# Fitting a nanobody to a DUF4440 protein

The target, a DUF4440 domain-containing protein from Thiotrichales (possibly one domain of it): MKLIKVFALFLVLHGSAWAGAHFYLSQNKPEVLVVVDTSYAMKTKFSEVSDWIDDFESGSRYKTVVIGTDKALLGELSKLKAQSVIFRTAFGRMTDASLDRYAKYPAKERILLSDGTVKSKGWKVISF

The starting nanobody, numbered sequentially along its chain: EVQLVESGGGLVQAGGSLRLSCVASGITISNNFLAWYRQPPGNERDWVATIHKGFTTYADSVKGRFTVSRDNAKNTLYLQMNSLEPEDTATYYCWDANSDIWGQGTLVTVSS

In silico complex, binder last:
């Protein structure tokens, strides 16, 4: 067997392994819950929050990003028609009770995008 | 085509119970974020409850009185409403977050 044939087999095996790993990880993505504070205090920060979400999604190749707010659980970010859906309702009110409604949501990671006035155990707070 | 059709609304006395249904077509409800909203007369549409897989969550005003559930075999979302109050009077809508599709609504009137 020529060295070229051994090298070609090596490439096929490694390519197939990468394709299989990609397919498996794409089918079994852990969920990251991102909760957005939609209160009036956040009004001037809306574009910064949107930019953060875009950056986070681009770096979350093998994770499903789920969006909630102080008012509602909205769904998978990749399946929303637009990020403006997050802010289309009347202004909300972020409290500890708002976060408590998500306490049993089965997420690998929990992120709160807010102004830093609410802190809760188990939440990574990103302040704007 | 995704279509949501609500039913089960009507007139009920305060303290009574009512069960709303939302029949979905074009989606499999077990994989989607589905929600109930309501619009009281002369007011904006307010969130009521959301279900996704085994997770449910409720607005504070209905927590403990309302229960959202689904029947995957019938592709149907339910809202069980107990201990109804006149403030619960509204048109109730089913919403699929994935497609941003709303049903046409079903009117619930709670009399004193």
């Amino acid at each position: 067997m020529k060295l070229i044939k051994v090298f070609a087999l090596f490439l096929v095996l490694h390519g197939s392994a990468w394709a299989g790993a990609h397919f498996y990880l794409s089918q079994n993505k852990p969920e990251v819950l991102v909760v957005v504070d939609t209160s009036y205090a956040m009004k001037t920060k809306f574009s910064e929050v949107s930019d953060w979400i875009d950056d986070f999604e681009s770096g979350s190749r093998y994770k499903t990003v789920v969006i909630g707010t102080d008012k509602a659980l909205l769904g998978e970010l990749s399946k929303l028609k637009a990020q403006s859906v997050i802010f289309r309702t009347a202004f909300g009110r972020m409290t500890d009770a708002s976060l408590d409604r998500y306490a049993k949501y089965p997420a690998k990671e929990r992120i709160l995008l807010s102004d830093g006035t609410v802190k809760s155990k188990g939440w990574k707070v990103i302040s704007f | 085509e995704v279509q949501l059709v609500e039913s089960g609304g009507g007139l009920v006395q305060a303290g009574g119970s009512l069960r709303l249904s939302c029949v979905a077509s074009g989606i499999t409800i077990s994989n989607n974020f589905l929600a109930w909203y309501r619009q009281p007369p002369g007011n904006e549409r307010d969130w009521v409850a959301t279900i996704h897989k085994g997770f449910t969550t409720y607005a504070d005003s209905v927590k403990g009185r309302f229960t959202v559930s689904r029947d995957n075999a019938k592709n149907t979302l339910y809202l069980q409403m107990n201990s109804l109050e006149p403030e619960d009077t509204a048109t109730y809508y089913c919403w699929d977050a994935n497609s941003d599709i709303w049903g046409q609504g079903t009117l619930v009137t709670v009399s004193s």

The site centred on the target's Leu73, Leu74, Gly75 and Glu76, with Tyr105 nearby and a border rich in positive charge, including Lys79, Lys81 and Arg101. At the start, the binder's Phe33 lay across the centre. CDR2 reached Leu73, Tyr105 and Glu31, while CDR3 met Leu74, Lys79 and Lys81. From the framework, Trp47 rested on the target's Lys71 and Ala72, and Asp60 formed a salt bridge with Arg101.

Every structure here, and every gain, loss or tie, was estimated by computation rather than measured. Each round applied swaps to the current lead, the best binder so far, and was judged against it.

## 1. Valine at position 97

The CDR3 swap p.Ala97Val was inferior by the score. Alanine had only grazed the target's Leu74 and Lys79, and with valine the binder could not be placed reliably. Valine branches close to the backbone and offers no polar group, which may have suited this spot poorly.

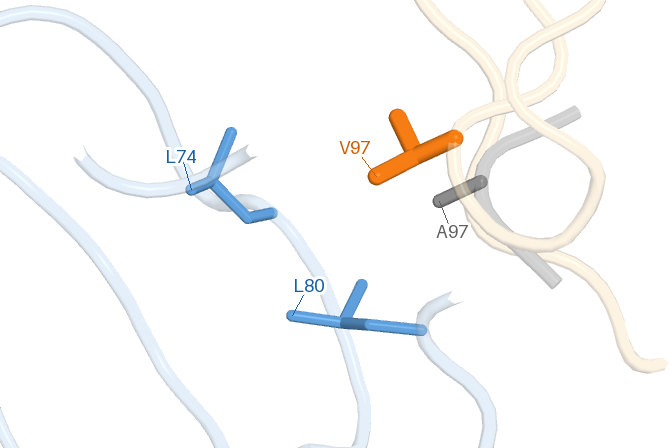
The swap p.Ala97Val beside the target's Leu74 and Leu80, with the old side chain gray, the new one orange and target residues blue, as in all close-ups. Here and below, any dashes link polar atoms that lie close in one sampled model; a bond that most other predictions lack is treated as absent in the text.

## 2. Prolines and an amide in CDR3

Together, p.Ala97Pro, p.Asn98Pro and p.Asp100Asn gave a design inferior to the current lead. The binder's Asn98 had rested against the target's Lys79, and Asp100 against Lys81; the variant had no dependable binding geometry. Consecutive prolines may have constrained the loop, but the loss of a negative charge near lysine could also have contributed.

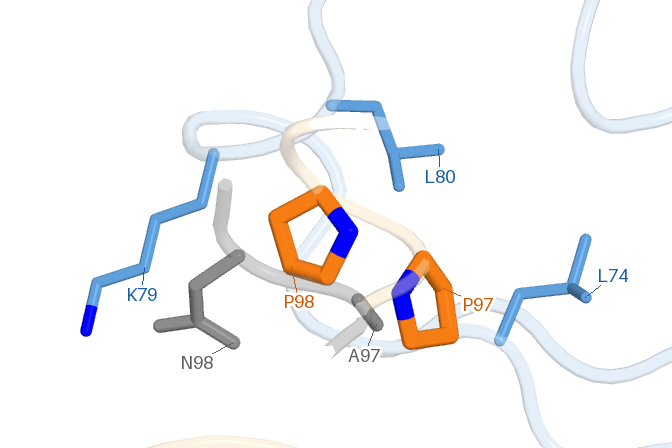
The swaps p.Asn98Pro and p.Ala97Pro near the target's Leu74, Lys79 and Leu80.

## 3. Glutamate at position 97

With p.Ala97Glu, the binder was far superior by the score and became the current lead. Where alanine had made only glancing contact, glutamate lay against the target's Glu76 and Lys79 and hydrogen-bonded to the backbone of Glu76. The binder's Asn98 also gained a hydrogen bond to Lys79.

These polar links apparently outweighed two costs: the new carboxylate sat near the like charge of Glu76, and the binder's Phe33 lost contact with Val66 and Tyr105.

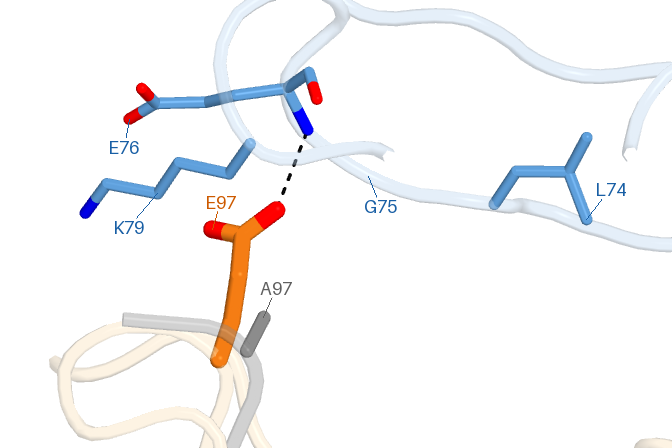
The swap p.Ala97Glu with the target's Leu74, Gly75, Glu76 and Lys79, the old binder overlaid on the new pose.

## 4. Positions 55 and 57 in CDR2

The pair p.Phe55Glu and p.Thr57Val proved superior by the score and was carried forward. Phe55 had touched the target's Lys104, Tyr105 and Pro106; glutamate kept Lys104 and Pro106. Thr57 had touched Leu73 and hydrogen-bonded to the backbone of Arg101. Valine gave up that bond but nestled among Leu73, Arg101, Tyr102 and Tyr105.

Elsewhere, the binder's Phe33 regained Tyr105 but left Leu74, Lys53 reached Pro106, and Trp47 left Lys71. Valine plausibly suited its largely nonpolar surroundings, and glutamate the positive border, though neither was tested alone.

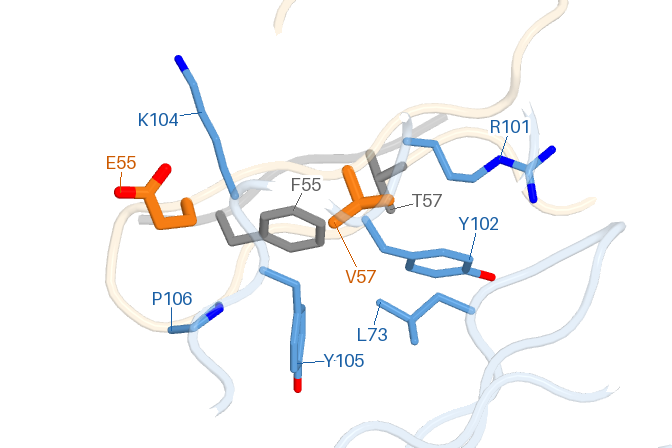
The swaps p.Phe55Glu and p.Thr57Val among the target's Leu73, Arg101, Tyr102, Lys104, Tyr105 and Pro106.

## 5. Positions 33, 50 and 53

Combining p.Phe33Asn, p.Thr50Phe and p.Lys53Asn left the binder far inferior by the score. In the current lead, Phe33 in CDR1 covered the target's Leu73, Gly75 and Tyr105. In CDR2, Thr50 touched Leu73 and Lys53 formed a salt bridge with Glu31. No credible complex emerged for the variant, which may have lost central packing, crowded Leu73 or missed the charge pair.

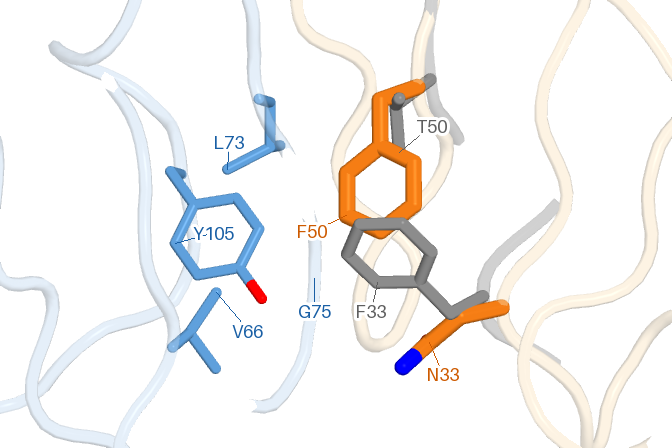
The swaps p.Phe33Asn and p.Thr50Phe, overlaid on the earlier pose, with the target's Val66, Leu73, Gly75 and Tyr105.

## 6. Two aromatic positions

A far inferior design came from p.Phe33Met with p.Trp95Phe, and its placement on the target was uncertain. Methionine kept position 33 nonpolar but lacked a flat ring to lay over the target's Gly75. Phenylalanine shrank CDR3's Trp95, which had only brushed Leu74. Either change could have been responsible.

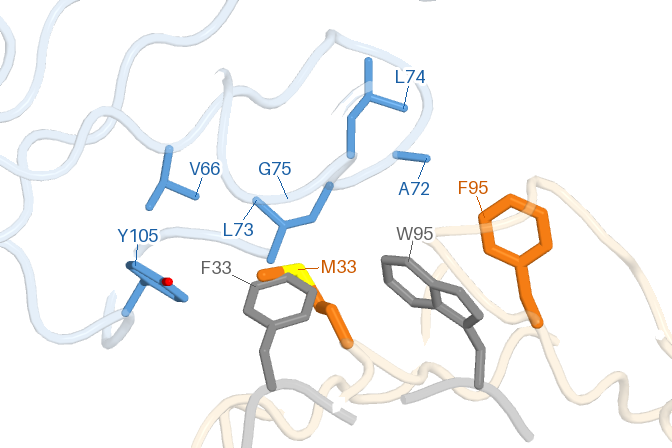
The swaps p.Phe33Met and p.Trp95Phe near the target's Val66, Ala72, Leu73, Leu74, Gly75 and Tyr105.

## 7. Aspartate at position 98

The swap p.Asn98Asp was about level with the current lead and was not retained. The binder's hydrogen bond to the target's Lys79 became a salt bridge. Charge pairs at a protein surface compete with water, which may explain why this one added nothing evident.

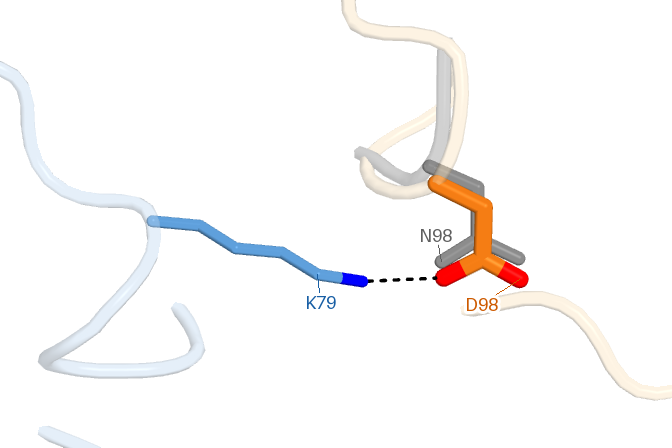
The swap p.Asn98Asp beside the target's Lys79.

## 8. Charges along CDR2

By the score, p.Glu55Asp, p.Val57Lys and p.Tyr58Asp together were far inferior. The binder's Glu55 had lain against the target's Lys104 and Pro106, and Tyr58 had skimmed Arg101. The variant found no reliable position. Lysine in Val57's snug place beside Leu73, Tyr102 and the positive Arg101 was a plausible cause, though the two aspartates could not be excluded.

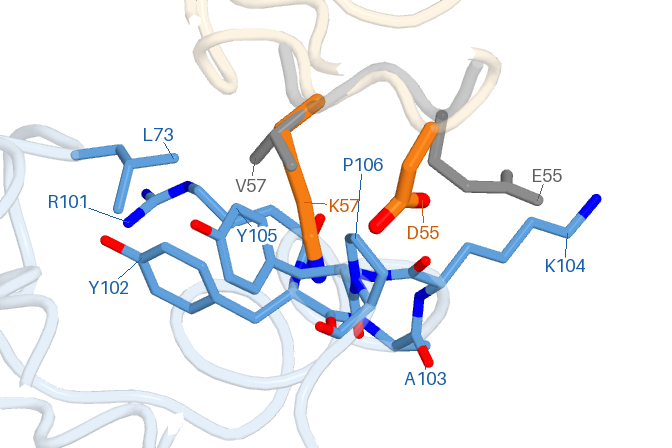
The swaps p.Val57Lys and p.Glu55Asp, overlaid on the earlier pose, with the target's Leu73 and Arg101 through Pro106.

## 9. Positions 52 and 95

Pairing p.His52Met with p.Trp95Tyr was far inferior to the current lead, with no trustworthy arrangement of the two chains. His52 in CDR2 had hydrogen-bonded to the target's Glu31 and leaned on Tyr105. Methionine could not readily replace that bond, and tyrosine reduced the ring at 95, near Leu74. Their effects were not separable.

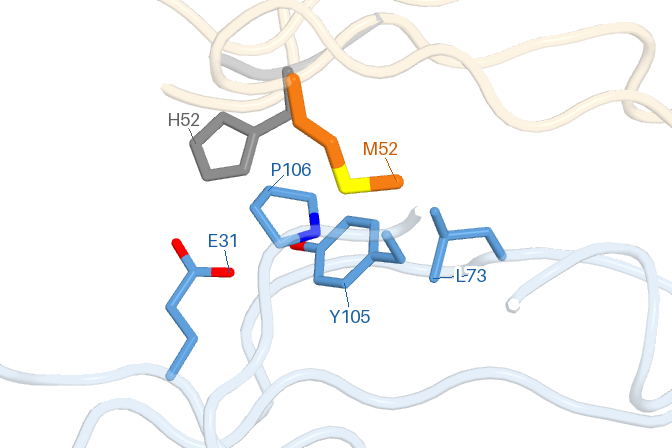
The swap p.His52Met, overlaid on the earlier pose, with the target's Glu31, Leu73, Tyr105 and Pro106.

## 10. Rings at positions 33 and 52

The exchange of p.Phe33His and p.His52Phe also came out far inferior by the score, leaving the binding mode unresolved. It put a polar ring where the binder had covered the target's Leu73 and Gly75, and a nonpolar one where it had bonded to Glu31. Aromatic character alone was apparently insufficient at one or both positions.

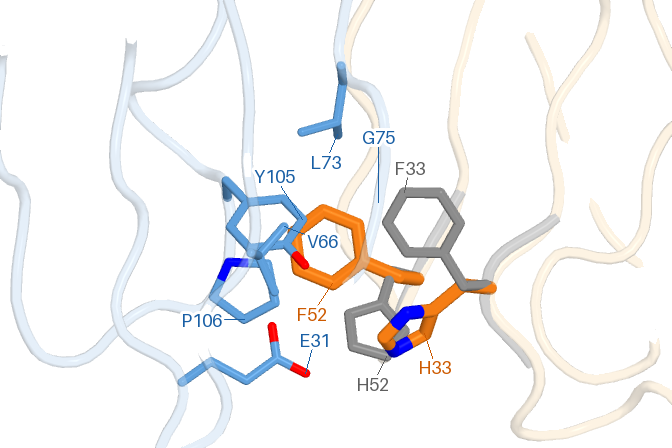
The swaps p.Phe33His and p.His52Phe, overlaid on the earlier pose, with the target's Glu31, Val66, Leu73, Gly75, Tyr105 and Pro106.

## 11. Lysine at position 97

The charge reversal p.Glu97Lys made the binder far inferior, and no convincing complex was predicted. Lysine might have seemed a natural partner for the target's Glu76. Yet glutamate had been bonding to that residue's backbone while lying against Gly75 and Lys79. Lysine could not accept such a hydrogen bond, and Lys79 may have repelled it.

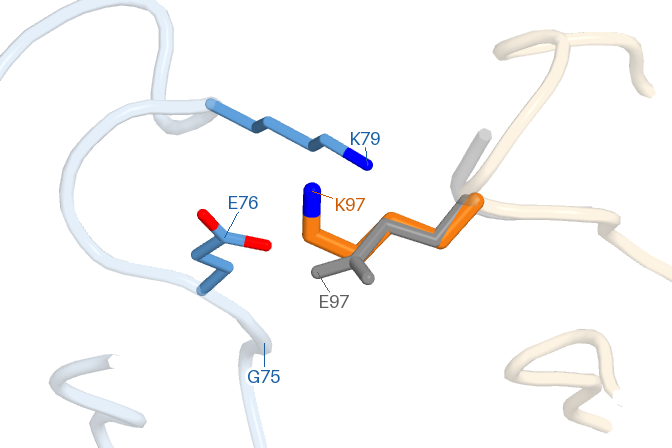
The swap p.Glu97Lys, overlaid on the earlier pose, with the target's Gly75, Glu76 and Lys79.

## 12. Hydroxyls at positions 33 and 50

With p.Phe33Ser and p.Thr50Tyr, the design was far inferior by the score and lacked a well-defined placement. Both original binder residues had touched the target's Leu73. Removing a ring from one position and adding one at the other probably failed to rebuild the surface that fitted around this leucine.

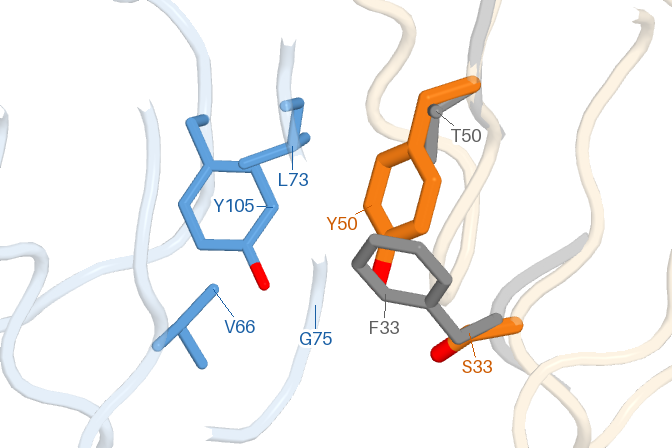
The swaps p.Phe33Ser and p.Thr50Tyr, overlaid on the earlier pose, with the target's Val66, Leu73, Gly75 and Tyr105.

## 13. Positions 33, 50 and 57

The set p.Phe33Tyr, p.Thr50Ile and p.Val57Leu was far inferior to the current lead. All three binder positions had contacted the target's Leu73, and each grew a little. The variant could not be docked with confidence, perhaps because modest additions around one leucine added up to crowding.

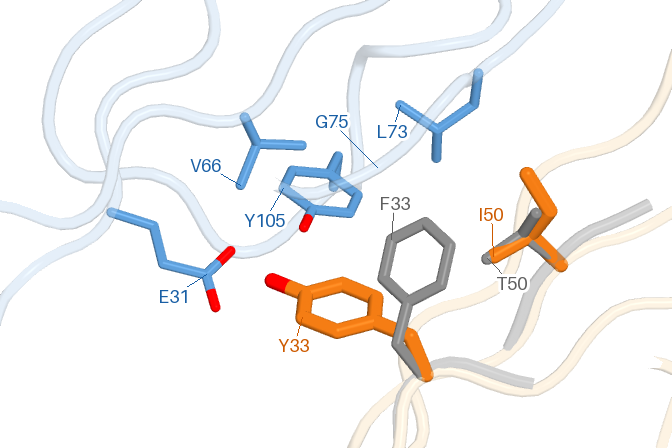
The swaps p.Phe33Tyr and p.Thr50Ile, overlaid on the earlier pose, with the target's Glu31, Val66, Leu73, Gly75 and Tyr105.

## 14. Valine at position 95

On its own, p.Trp95Val was far inferior by the score and yielded no reliable complex. The tryptophan's faint contact with the target's Leu74 did not explain so large a loss. Its ring may have supported CDR3 or neighbouring binder side chains, an inference that also fitted the variants carrying phenylalanine or tyrosine there.

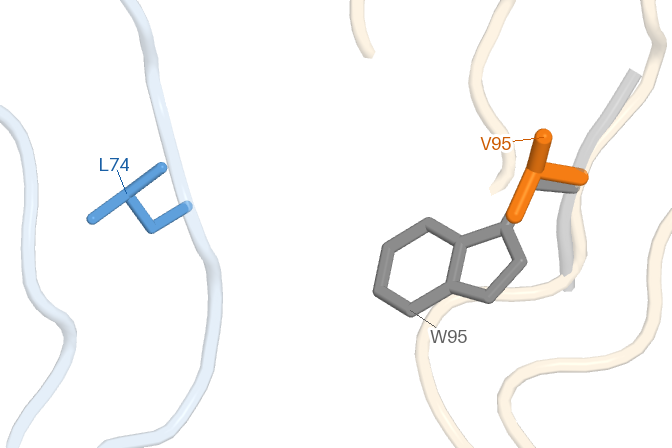
The swap p.Trp95Val, overlaid on the earlier pose, with the target's Leu74.

## 15. Positions 54, 97 and 98

The combination of p.Gly54Glu, p.Glu97Ser and p.Asn98Asp was superior by the score and became the current lead. Position 54 in CDR2 made no lasting target contact before or after. Ser97 hydrogen-bonded to the backbone of the target's Leu74, replacing glutamate's backbone bond to Glu76 and removing the like-charge pairing. Asp98 rested on Lys79 without asparagine's hydrogen bond.

The binder's Phe33 gained Val66 and Glu76, and Trp47 moved from Leu73 to Lys71. His52 stopped packing against Tyr105, and Lys53 lost its salt bridge to Glu31. Keeping a backbone bond without the repulsion may have helped, but no swap could be credited individually; Asp98 alone had been neutral in round 7.

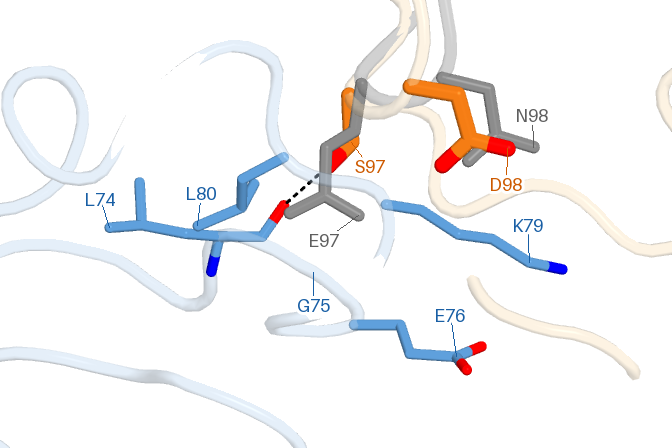
The swaps p.Glu97Ser and p.Asn98Asp with the target's Leu74, Gly75, Glu76, Lys79 and Leu80, the old binder overlaid on the new pose.

## 16. Positions 58 and 100

Adding p.Tyr58Leu and p.Asp100Ser gave a binder inferior by the score. Leucine, like tyrosine, only skimmed the target's Arg101. Serine kept Asp100's contact with Lys81 but lost its salt bridge to Arg88. The binder's Phe33 also left Leu73, and Trp95 left Val85. These losses seemingly outweighed a new salt bridge between Asp98 and the target's Lys79.

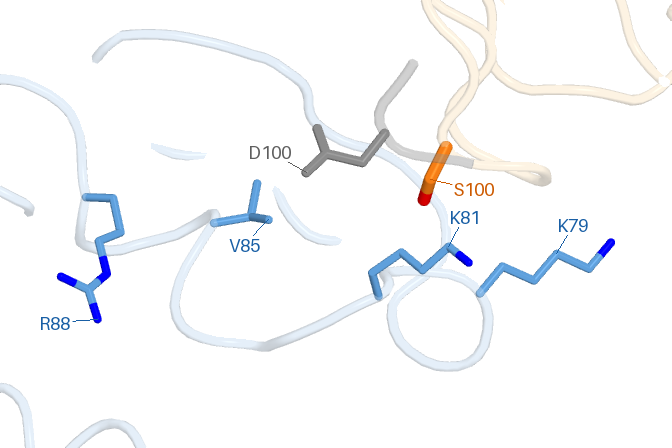
The swap p.Asp100Ser near the target's Lys79, Lys81, Val85 and Arg88.

## 17. Positions 30 and 53

The swaps p.Ser30Glu and p.Lys53Arg, in CDR1 and CDR2, left the design roughly equal by the score and were not kept. Neither position held a persistent target contact before or after, consistent with the small effect.

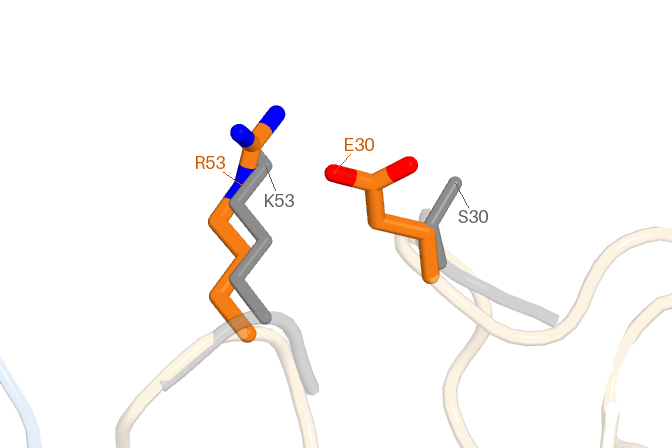
The swaps p.Lys53Arg and p.Ser30Glu, with no target residue near enough to be drawn.

## What the target wants from a binder

The best design came from round 15. It carried p.Gly54Glu, p.Phe55Glu, p.Thr57Val, p.Ala97Ser and p.Asn98Asp, was far superior to the start by the score, and had a confidently predicted interface.

Its sequence: EVQLVESGGGLVQAGGSLRLSCVASGITISNNFLAWYRQPPGNERDWVATIHKEETVYADSVKGRFTVSRDNAKNTLYLQMNSLEPEDTATYYCWDSDSDIWGQGTLVTVSS

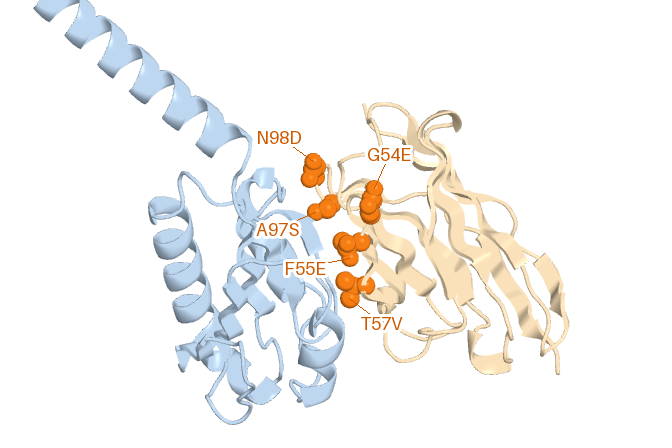
The final complex, with the target pale blue, the binder pale orange and side chains that differ from the start as orange spheres.

The predictions favored a closely fitted centre. The binder's Phe33 spread over the target's Val66, Leu73, Gly75, Glu76 and Tyr105. Small Thr50 touched Leu73 and bonded to its backbone, compact Val57 met Leu73, Arg101 and Tyr102, and polar His52 hydrogen-bonded to Tyr105. Variants that disturbed Phe33, Thr50 or His52 all fared poorly, although each carried several swaps. Trp95, against Leu74 and Val85, had direct support as a large ring worth keeping.

At binder position 97, the predictions favored serine or glutamate, each bonding to the target's backbone, over valine or lysine. Around the edge, the favored design set acidic residues against the positive border: Asp60 paired with Arg101, Asp100 paired with Arg88, and Asp98 lay by Lys79. Glu55 rested on Tyr105 and Pro106, and Trp47 on Lys71, Ala72 and Arg101.

The computed outcomes argued against added bulk around the target's Leu73, lysine facing its positive border, and a smaller side chain at binder position 95. They also cautioned that a new salt bridge did not by itself improve predicted binding.